# Nanobody replacements against a Thermocladium ArnR1-like protein

The target is an ArnR1-like winged helix-turn-helix domain-containing protein from Thermocladium.

Target sequence: MEHVVQHVLTVLQFNSAVSKEHSIRVRDLARLINMGEDELRRIINDLSSNGYVELIDDAVFLTRKGMMRVMSKFS

Starting nanobody, numbered sequentially along the chain: QVQLQESGGGVVGPGGSLRLACAFSGRTSGIYLDAWFRQTPGEERDFVAAINRRNGITSYGDFVEGRFTITRDNAKNTVNLQMNFLKPEDTADYYCAAAVAVSEYDFKAYWGQGTQVTVSS

A model of the two together, with the target as the first chain:
């Protein structure tokens, strides 16, 4: 779970999904990560509830808190 | 290895401006993201700004409120943070960071040593 969460956040960061304007549709993100759409939605809902991403109009982007989370694992 | 060095910090009055620079040395070819973070004593680092080298897309912490601008100078191989309308709450150590791709969806982050910004009356 921790590794998968970090992977999702990294893919969002790498693809500049950092605002509503640059958000990625859940379907497209699932394809990029090679993950089932239902599984990804469960992960996104959890990330959204913790404030790491926002899900709007079936598209997701990384928040300020999410950027802090993805970058904090490196020193 | 990538090495980062910040400069441009200092002391300024409220409403003042500072321009931070981050210089890169070493193996810089894989950097895809440049960022600035800040930290006050006893708190975690907070996200300030980032710029993606691949497409130029920027992002900012919401507390920035349009006052800061991140830019990259390819000729000088620096990333800069123009900071305007500074407030006492902007007082912090400012760190530059870079994300280097190690595979298609994996990266390594490198951090500078920090430069102090103090906004005081």
């Amino acid at each position: 779970m921790e590794h998968v969460v970090q992977h999702v956040l990294t893919v969002l960061q790498f693809n500049s999904a950092v605002s509503k304007e640059h958000s990625i549709r859940v379907r497209d993100l699932a394809r990029l990560i090679n993950m089932g759409e239902d599984e990804l939605r469960r992960i996104i809902n959890d990330l959204s509830s913790n404030g790491y991403v926002e899900l709007i109009d079936d598209a997701v982007f990384l928040t300020r808190k999410g950027m802090m989370r993805v970058m904090s694992k490196f020193s | 290895q990538v090495q980062l060095q910040e400069s441009g910090g200092g002391v300024v009055g409220p409403g003042g401006s500072l321009r931070l620079a981050c210089a890169f040395s070493g193996r810089t070819s894989g950097i895809y993201l440049d960022a600035w973070f800040r930290q006050t004593p006893g708190e975690e680092r907070d996200f300030v700004a980032a710029i993606n080298r691949r497409n130029g897309i920027t992002s900012y912490g919401d507390f920035v409120e349009g006052r800061f601008t991140i830019t990259r100078d390819n000729a000088k191989n620096t990333v800069n943070l123009q900071m305007n309308f500074l407030k006492p709450e902007d007082t912090a150590d400012y760190y530059c960071a870079a994300a280097v791709a190690v595979s298609e969806y994996d990266f390594k982050a490198y951090w500078g040593q920090g430069t102090q910004v103090t906004v005081s009356s």

All structures and binding outcomes described here are computed, not measured.

## 1. p.Leu33Phe and p.Asn52Asp

With p.Leu33Phe in CDR1 and p.Asn52Asp in CDR2, the binder's predicted hold loosens. Phe33 keeps leucine's contact with target Gln13 and also reaches Met67 and Met71. Asp52 still hydrogen-bonds to target Ser16 but loses the bond to the Phe14 backbone, perhaps because a carboxylate cannot donate hydrogen. Binder Asn55 also loses its Ser16 bond. The starting design stays.

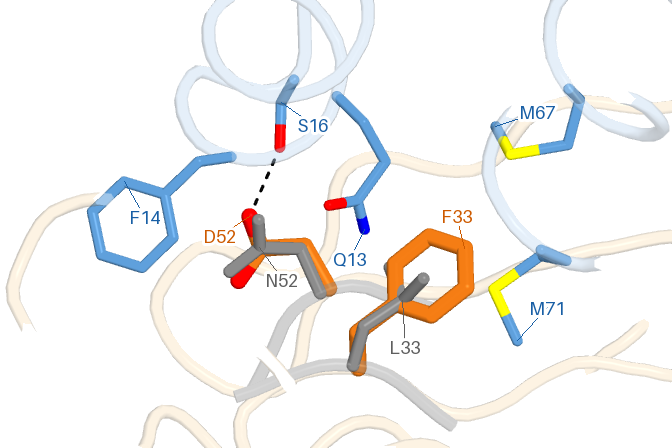
p.Leu33Phe and p.Asn52Asp (old side chains gray, new orange) beside target Gln13, Phe14, Ser16, Met67 and Met71 (blue). These views use one predicted model apiece and draw its polar contacts as dashes; the discussion ignores those that don't recur across predictions.

## 2. p.Phe107Tyr and p.Lys108Tyr

Predicted binding improves after p.Phe107Tyr and p.Lys108Tyr in CDR3. Tyr107 keeps target Thr10 and Phe74 but leaves Val70 and Met71. Tyr108 rests against target Ser75, whereas lysine only grazed Phe74. Binder Ala99 gains Met71 and Phe74, while Tyr105 leaves Val11, suggesting that the loop resettles. Both replacements are kept.

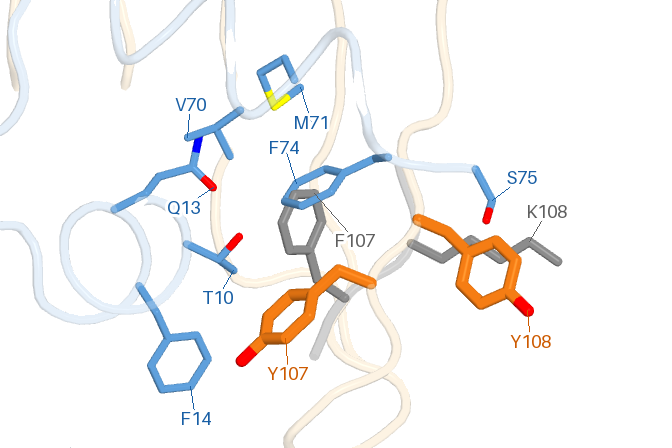
p.Phe107Tyr and p.Lys108Tyr near target Thr10, Val70, Met71, Phe74 and Ser75.

## 3. p.Asn52Phe and p.Tyr105Leu

Relative to the best design so far, p.Asn52Phe and p.Tyr105Leu (CDR3) strengthen the modelled interaction. Phe52 trades asparagine's hydrogen bonds for packing against target Gln13, Ser16 and Val18. Leu105 only brushes target His7, where tyrosine packed. Binder Tyr107 gains Phe14 as Arg54 releases it, and Ile57 leaves Ser16. Nonpolar packing may outweigh the lost bonds. Both are carried forward.

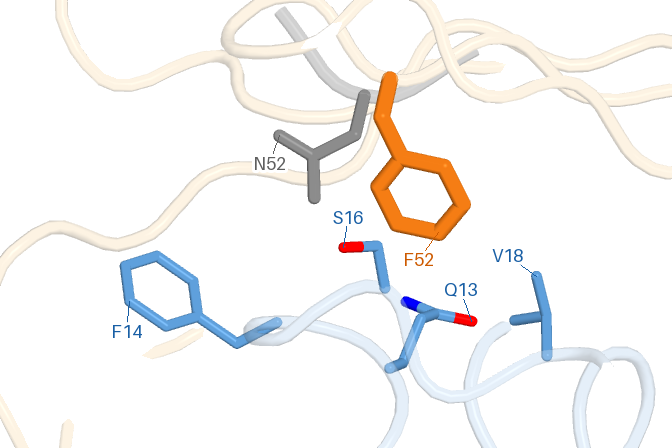
p.Asn52Phe near target Gln13, Phe14, Ser16 and Val18.

## 4. p.Ser59His and p.Ala97Lys

With p.Ser59His in CDR2 and p.Ala97Lys in CDR3, the computed hold loosens sharply. Ser59 lay against target Val18 and Ala97 skimmed Met71. Either larger side chain might crowd the interface, but no reliable pose emerges to show this. Neither is kept.

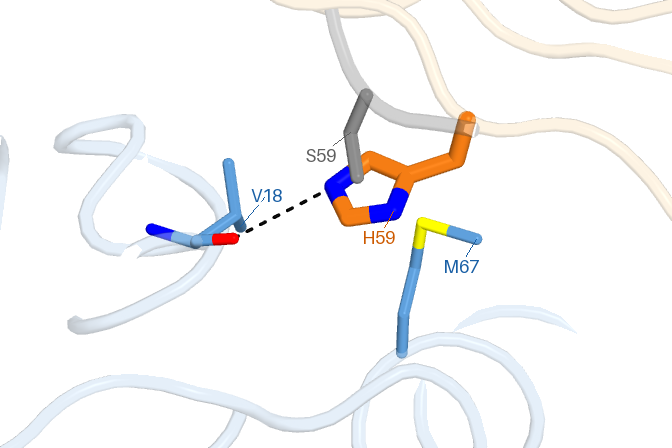
p.Ser59His near target Val18 and Met67.

## 5. p.Ala101Thr and p.Glu104Tyr

Predicted binding falls greatly after p.Ala101Thr and p.Glu104Tyr in CDR3. Tyr104 packs against target His7, which glutamate scarcely reached, but Thr101 gives up most of alanine's contact with target Phe14. Binder Arg45 also leaves Met68. A polar hydroxyl may suit the Phe14 ring poorly. The pair is dropped.

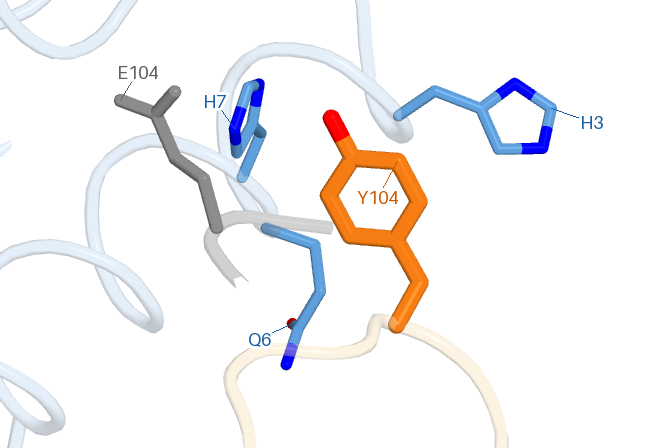
p.Glu104Tyr near target His3, Gln6 and His7, with the old binder laid onto the new pose.

## 6. p.Tyr107Met and p.Ala109Trp

Compared with the best design so far, p.Tyr107Met and p.Ala109Trp in CDR3 make the modelled interaction much weaker. Met107 retains target Thr10 and Phe74 but loses Phe14, while Trp109 adds Met71 to alanine's Phe74 contact. Binder Leu105 gains His7, but Arg45, Phe47 and Ser59 lose Met68, Met67 and Val18, respectively. The bulky indole may pry the surfaces apart. Both are discarded.

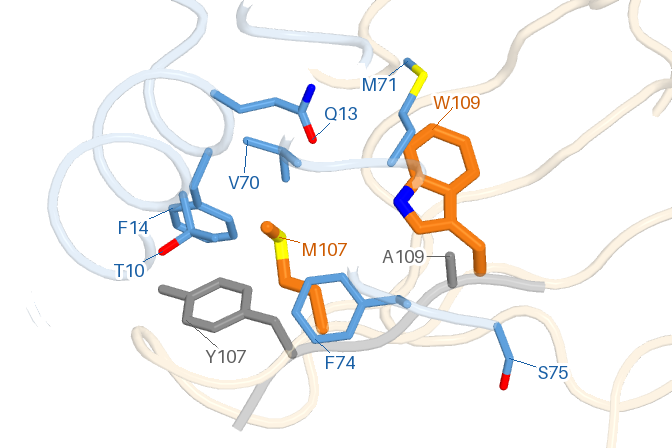
p.Tyr107Met and p.Ala109Trp near target Thr10, Phe14, Met71 and Phe74.

## 7. p.Phe52Met and p.Tyr108Lys

With p.Phe52Met and p.Tyr108Lys, the predicted hold tightens. Met52 keeps only target Ser16 from phenylalanine's contacts, and the restored Lys108 just skims Phe74 and Ser75. The gains lie elsewhere: binder Ser59 hydrogen-bonds to the Val18 backbone, Phe37 reaches Met67, and Asp46 packs against Arg64. Flexible methionine may let these neighbors settle closer, although its effect is not isolated. Both are retained.

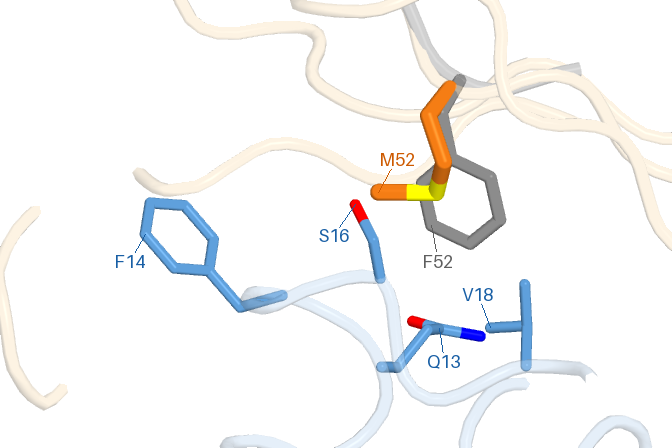
p.Phe52Met near target Gln13, Phe14, Ser16 and Val18.

## 8. p.Leu33Ile and p.Ile57Phe

Computed binding drops steeply after p.Leu33Ile and p.Ile57Phe (CDR2). Leu33 lay against target Gln13 and Ile57 against His22. Both replacements stay hydrophobic but change shape, which may matter here, though the complex is too uncertain to tell. Neither is adopted.

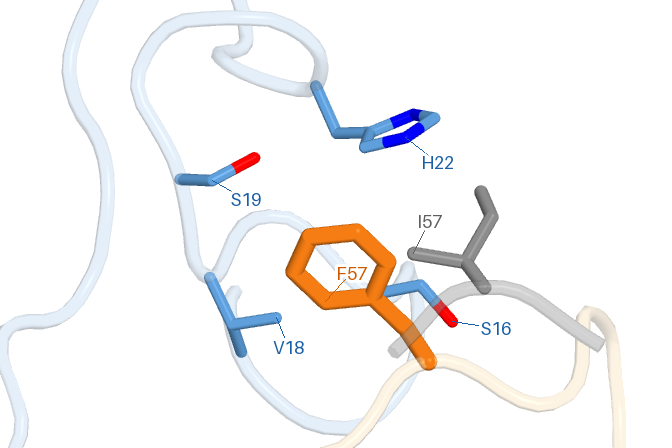
p.Ile57Phe near target Ser16, Val18, Ser19 and His22.

## 9. p.Ile57Thr and p.Lys108Asn

Against the best design so far, p.Ile57Thr and p.Lys108Asn greatly weaken the predicted interaction. The smaller, polar Thr57 still meets target His22, and Asn108, like lysine, grazes Phe74 and Ser75. These contacts do not explain the loss. Both are dropped.

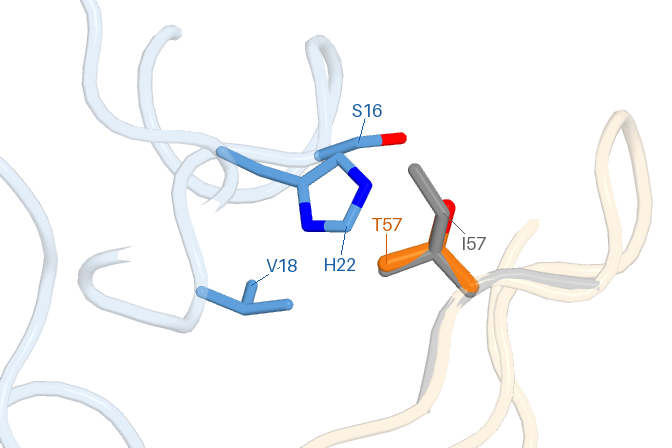
p.Ile57Thr near target Ser16, Val18 and His22.

## 10. p.Ile57Gln and p.Lys108Asn

With p.Ile57Gln and p.Lys108Asn, the modelled hold loosens greatly. Gln57 keeps the packing against target His22 and adds a hydrogen bond to it, while Asn108 again stays peripheral. Position 57 may prefer a nonpolar side chain, but Asn108, shared with step 9, could equally be responsible. Neither is kept.

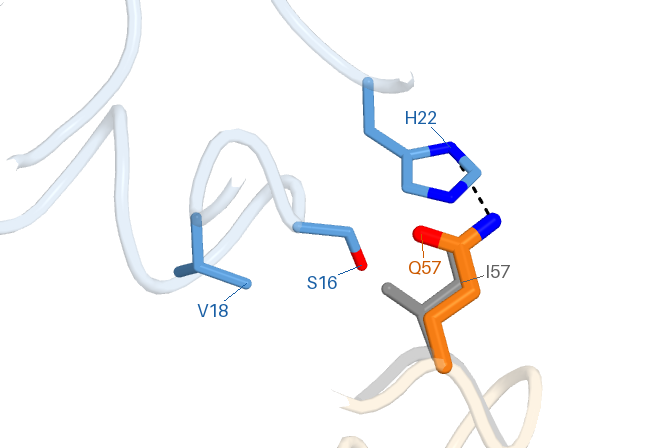
p.Ile57Gln near target Ser16, Val18 and His22.

## 11. p.Tyr32Leu and p.Ser59Trp

Predicted binding is much reduced after p.Tyr32Leu in CDR1 and p.Ser59Trp. Tyr32 hydrogen-bonded to target Gln13 and packed against Gln13 and Phe14; leucine keeps only Phe14. Trp59 abandons target Val18, including the backbone bond, for Met67. The pose shifts: binder Phe37 trades Met67 and Met68 for Phe74, Phe47 gains Met68 and Met71, and Arg45 loses Met68. The hydrogen bonds may help fix the binder's position. The pair is discarded.

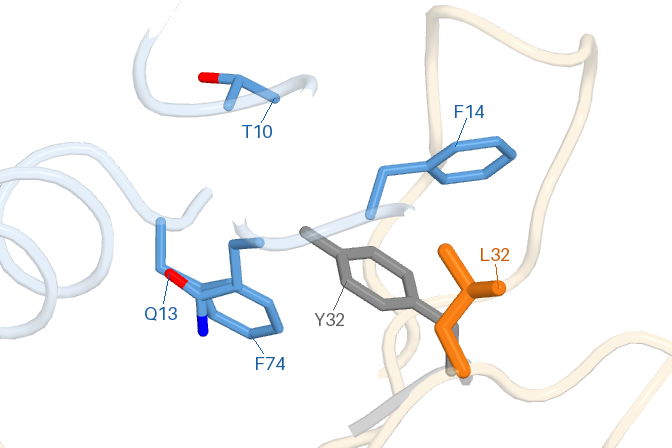
p.Tyr32Leu near target Thr10, Gln13, Phe14 and Phe74.

## 12. p.Tyr32Pro and p.Asn55Met

Relative to the best design so far, p.Tyr32Pro and p.Asn55Met (CDR2) make the computed interaction far weaker. No dependable pose results. Both remove polar groups that bonded to the target, Tyr32 to Gln13 and Asn55 to Ser16, and proline may also distort CDR1. Neither is carried forward.

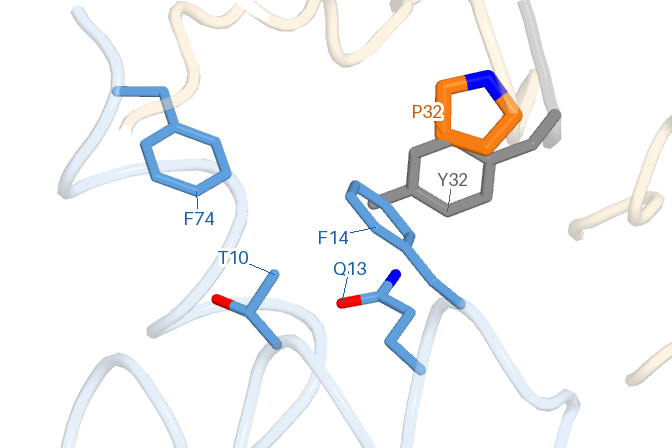
p.Tyr32Pro near target Thr10, Gln13, Phe14 and Phe74.

## 13. p.Tyr32Ala and p.Ala98Leu

With p.Tyr32Ala and p.Ala98Leu (CDR3), the predicted hold loosens markedly. The binder cannot be placed with confidence. Alanine lacks the ring and hydroxyl that engaged target Gln13 and Phe14, while leucine adds bulk where Ala98 only brushed target Met71. Either could contribute, and both are dropped.

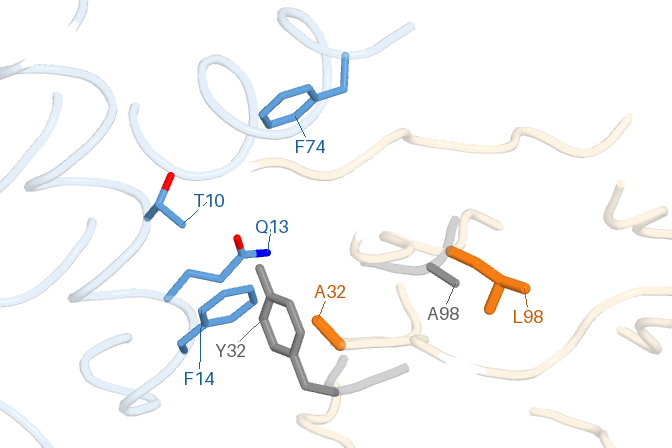
p.Tyr32Ala and p.Ala98Leu with target Thr10, Gln13, Phe14 and Phe74.

## 14. p.Thr58Leu and p.Ala101Val

Modelled binding is about the same after p.Thr58Leu in CDR2 and p.Ala101Val. Position 58 stays marginal, brushing target Val18 as well as Ser19. Val101 preserves alanine's packing against target Phe14. Because valine resembles threonine in shape, polarity looks more likely than size to underlie the loosened Phe14 contact in step 5. The best design so far stands.

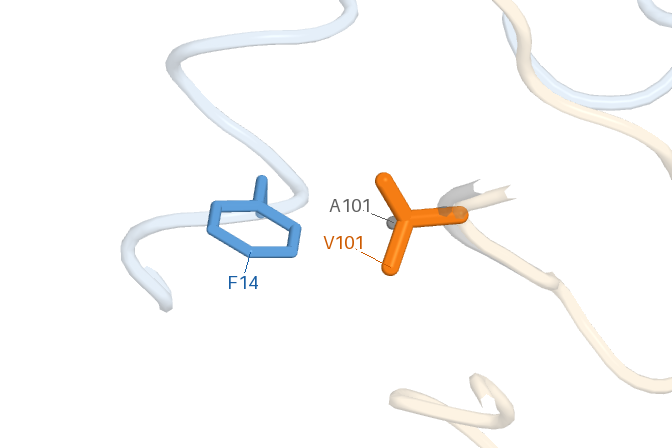
p.Ala101Val beside target Phe14.

## 15. p.Tyr32Asn and p.Lys108Phe

Compared with the best design so far, p.Tyr32Asn and p.Lys108Phe sharply weaken the predicted interaction. The pose is unresolved. Asparagine can hydrogen-bond but lacks tyrosine's reach and its ring for covering target Gln13 and Phe14. Lys108 only skimmed target Phe74 and Ser75, and its position accepted an aromatic in step 2, so suspicion falls mainly on position 32. Neither is kept.

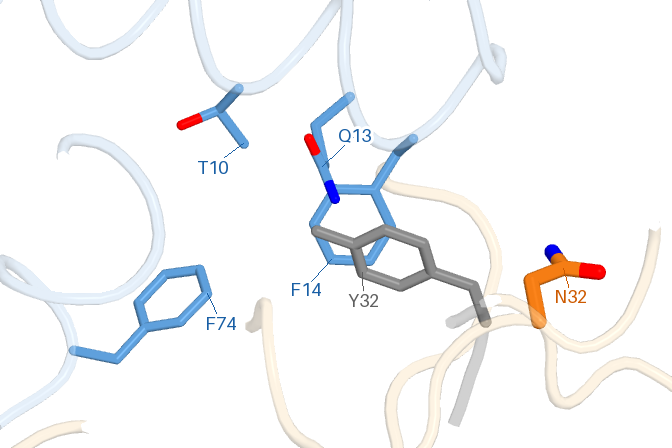
p.Tyr32Asn near target Thr10, Gln13, Phe14 and Phe74.

## 16. p.Ser59Phe and p.Tyr107Gly

With p.Ser59Phe and p.Tyr107Gly, the computed hold loosens greatly. Phe59 packs against target Val18 and Met67 but forfeits serine's backbone bond, and binder Phe37 loses Met67. Gly107 makes only glancing contact where tyrosine lay against target Thr10, Phe14 and Phe74, probably leaving a gap. Both are discarded.

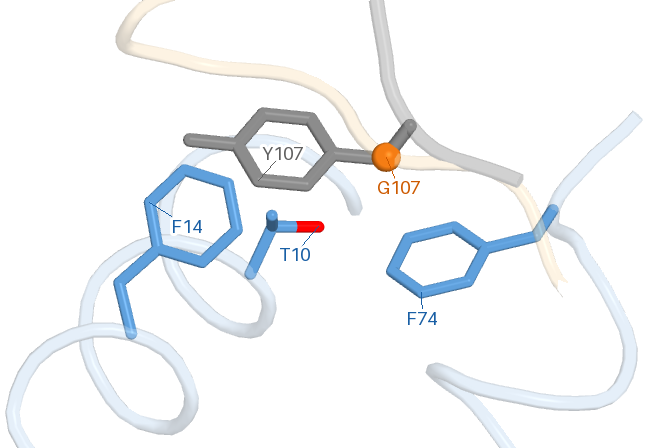
p.Tyr107Gly near target Thr10, Phe14 and Phe74.

## 17. p.Asn55Asp and p.Tyr107Phe

Predicted binding is essentially unchanged after p.Asn55Asp and p.Tyr107Phe. Asp55 maintains the hydrogen bond to target Ser16, and Phe107 matches tyrosine's contacts with Thr10, Phe14 and Phe74. The ring therefore seems to matter more than its hydroxyl. Neither is adopted.

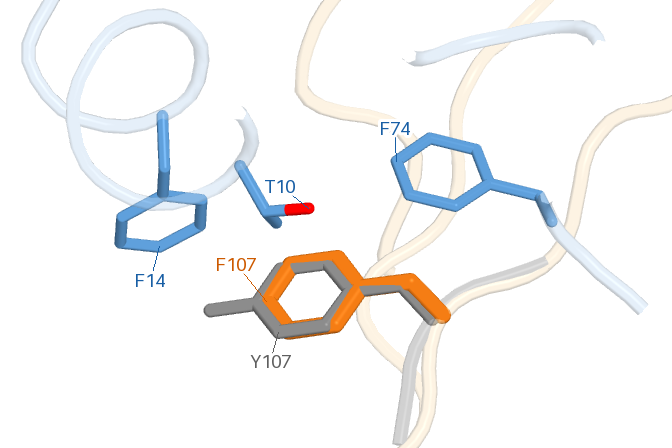
p.Tyr107Phe near target Thr10, Phe14 and Phe74.

## The final design and what the target favors

The best design overall comes from step 7 and carries p.Asn52Met, p.Tyr105Leu and p.Phe107Tyr. It is predicted to bind far better than the starting design, with a confidently modelled interface.

Final sequence: QVQLQESGGGVVGPGGSLRLACAFSGRTSGIYLDAWFRQTPGEERDFVAAIMRRNGITSYGDFVEGRFTITRDNAKNTVNLQMNFLKPEDTADYYCAAAVAVSELDYKAYWGQGTQVTVSS

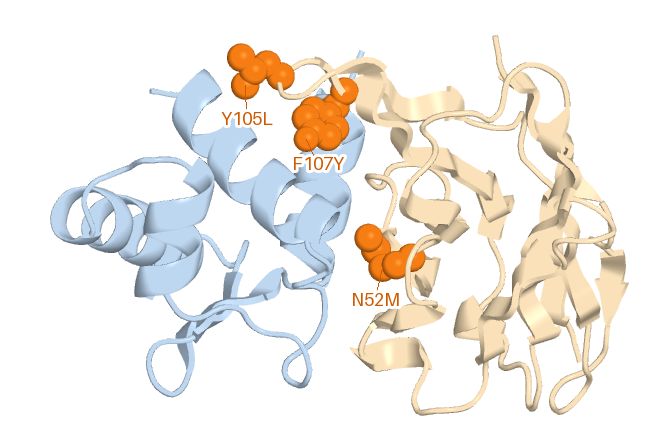
The final complex, with the target pale blue, the binder pale orange and side chains that differ from the start as orange spheres.

Because replacements came in pairs, preferences at single positions are inferences. Along the target's helical surface at Thr10, Gln13, Phe14 and Phe74, the predictions favor two binder aromatics: tyrosine at 32, offering both a ring and a hydrogen bond, and tyrosine or phenylalanine at 107. Leu33 supports them against Gln13, as does a small nonpolar residue at 101 against Phe14.

At the target loop from Ser16 to His22, the predictions favor methionine at binder position 52, asparagine or aspartate at 55 to bond with Ser16, isoleucine at 57, and a small serine at 59 to bond with the Val18 backbone.

The binder's framework, unchanged throughout, supplies much of the rest. Phe37, Arg45, Phe47 and Trp111 cover target Met67, Met68 and Met71, while Asp46 and Asp62 form salt bridges with Arg64.

The predictions argue against replacing binder Tyr32, removing the ring at 107, or adding bulk at 59. With less certainty, they also disfavor enlarging the alanines at 97, 98 and 109, or placing polar residues at 57 and 101. An extra local contact is a poor guide when established contacts are lost elsewhere.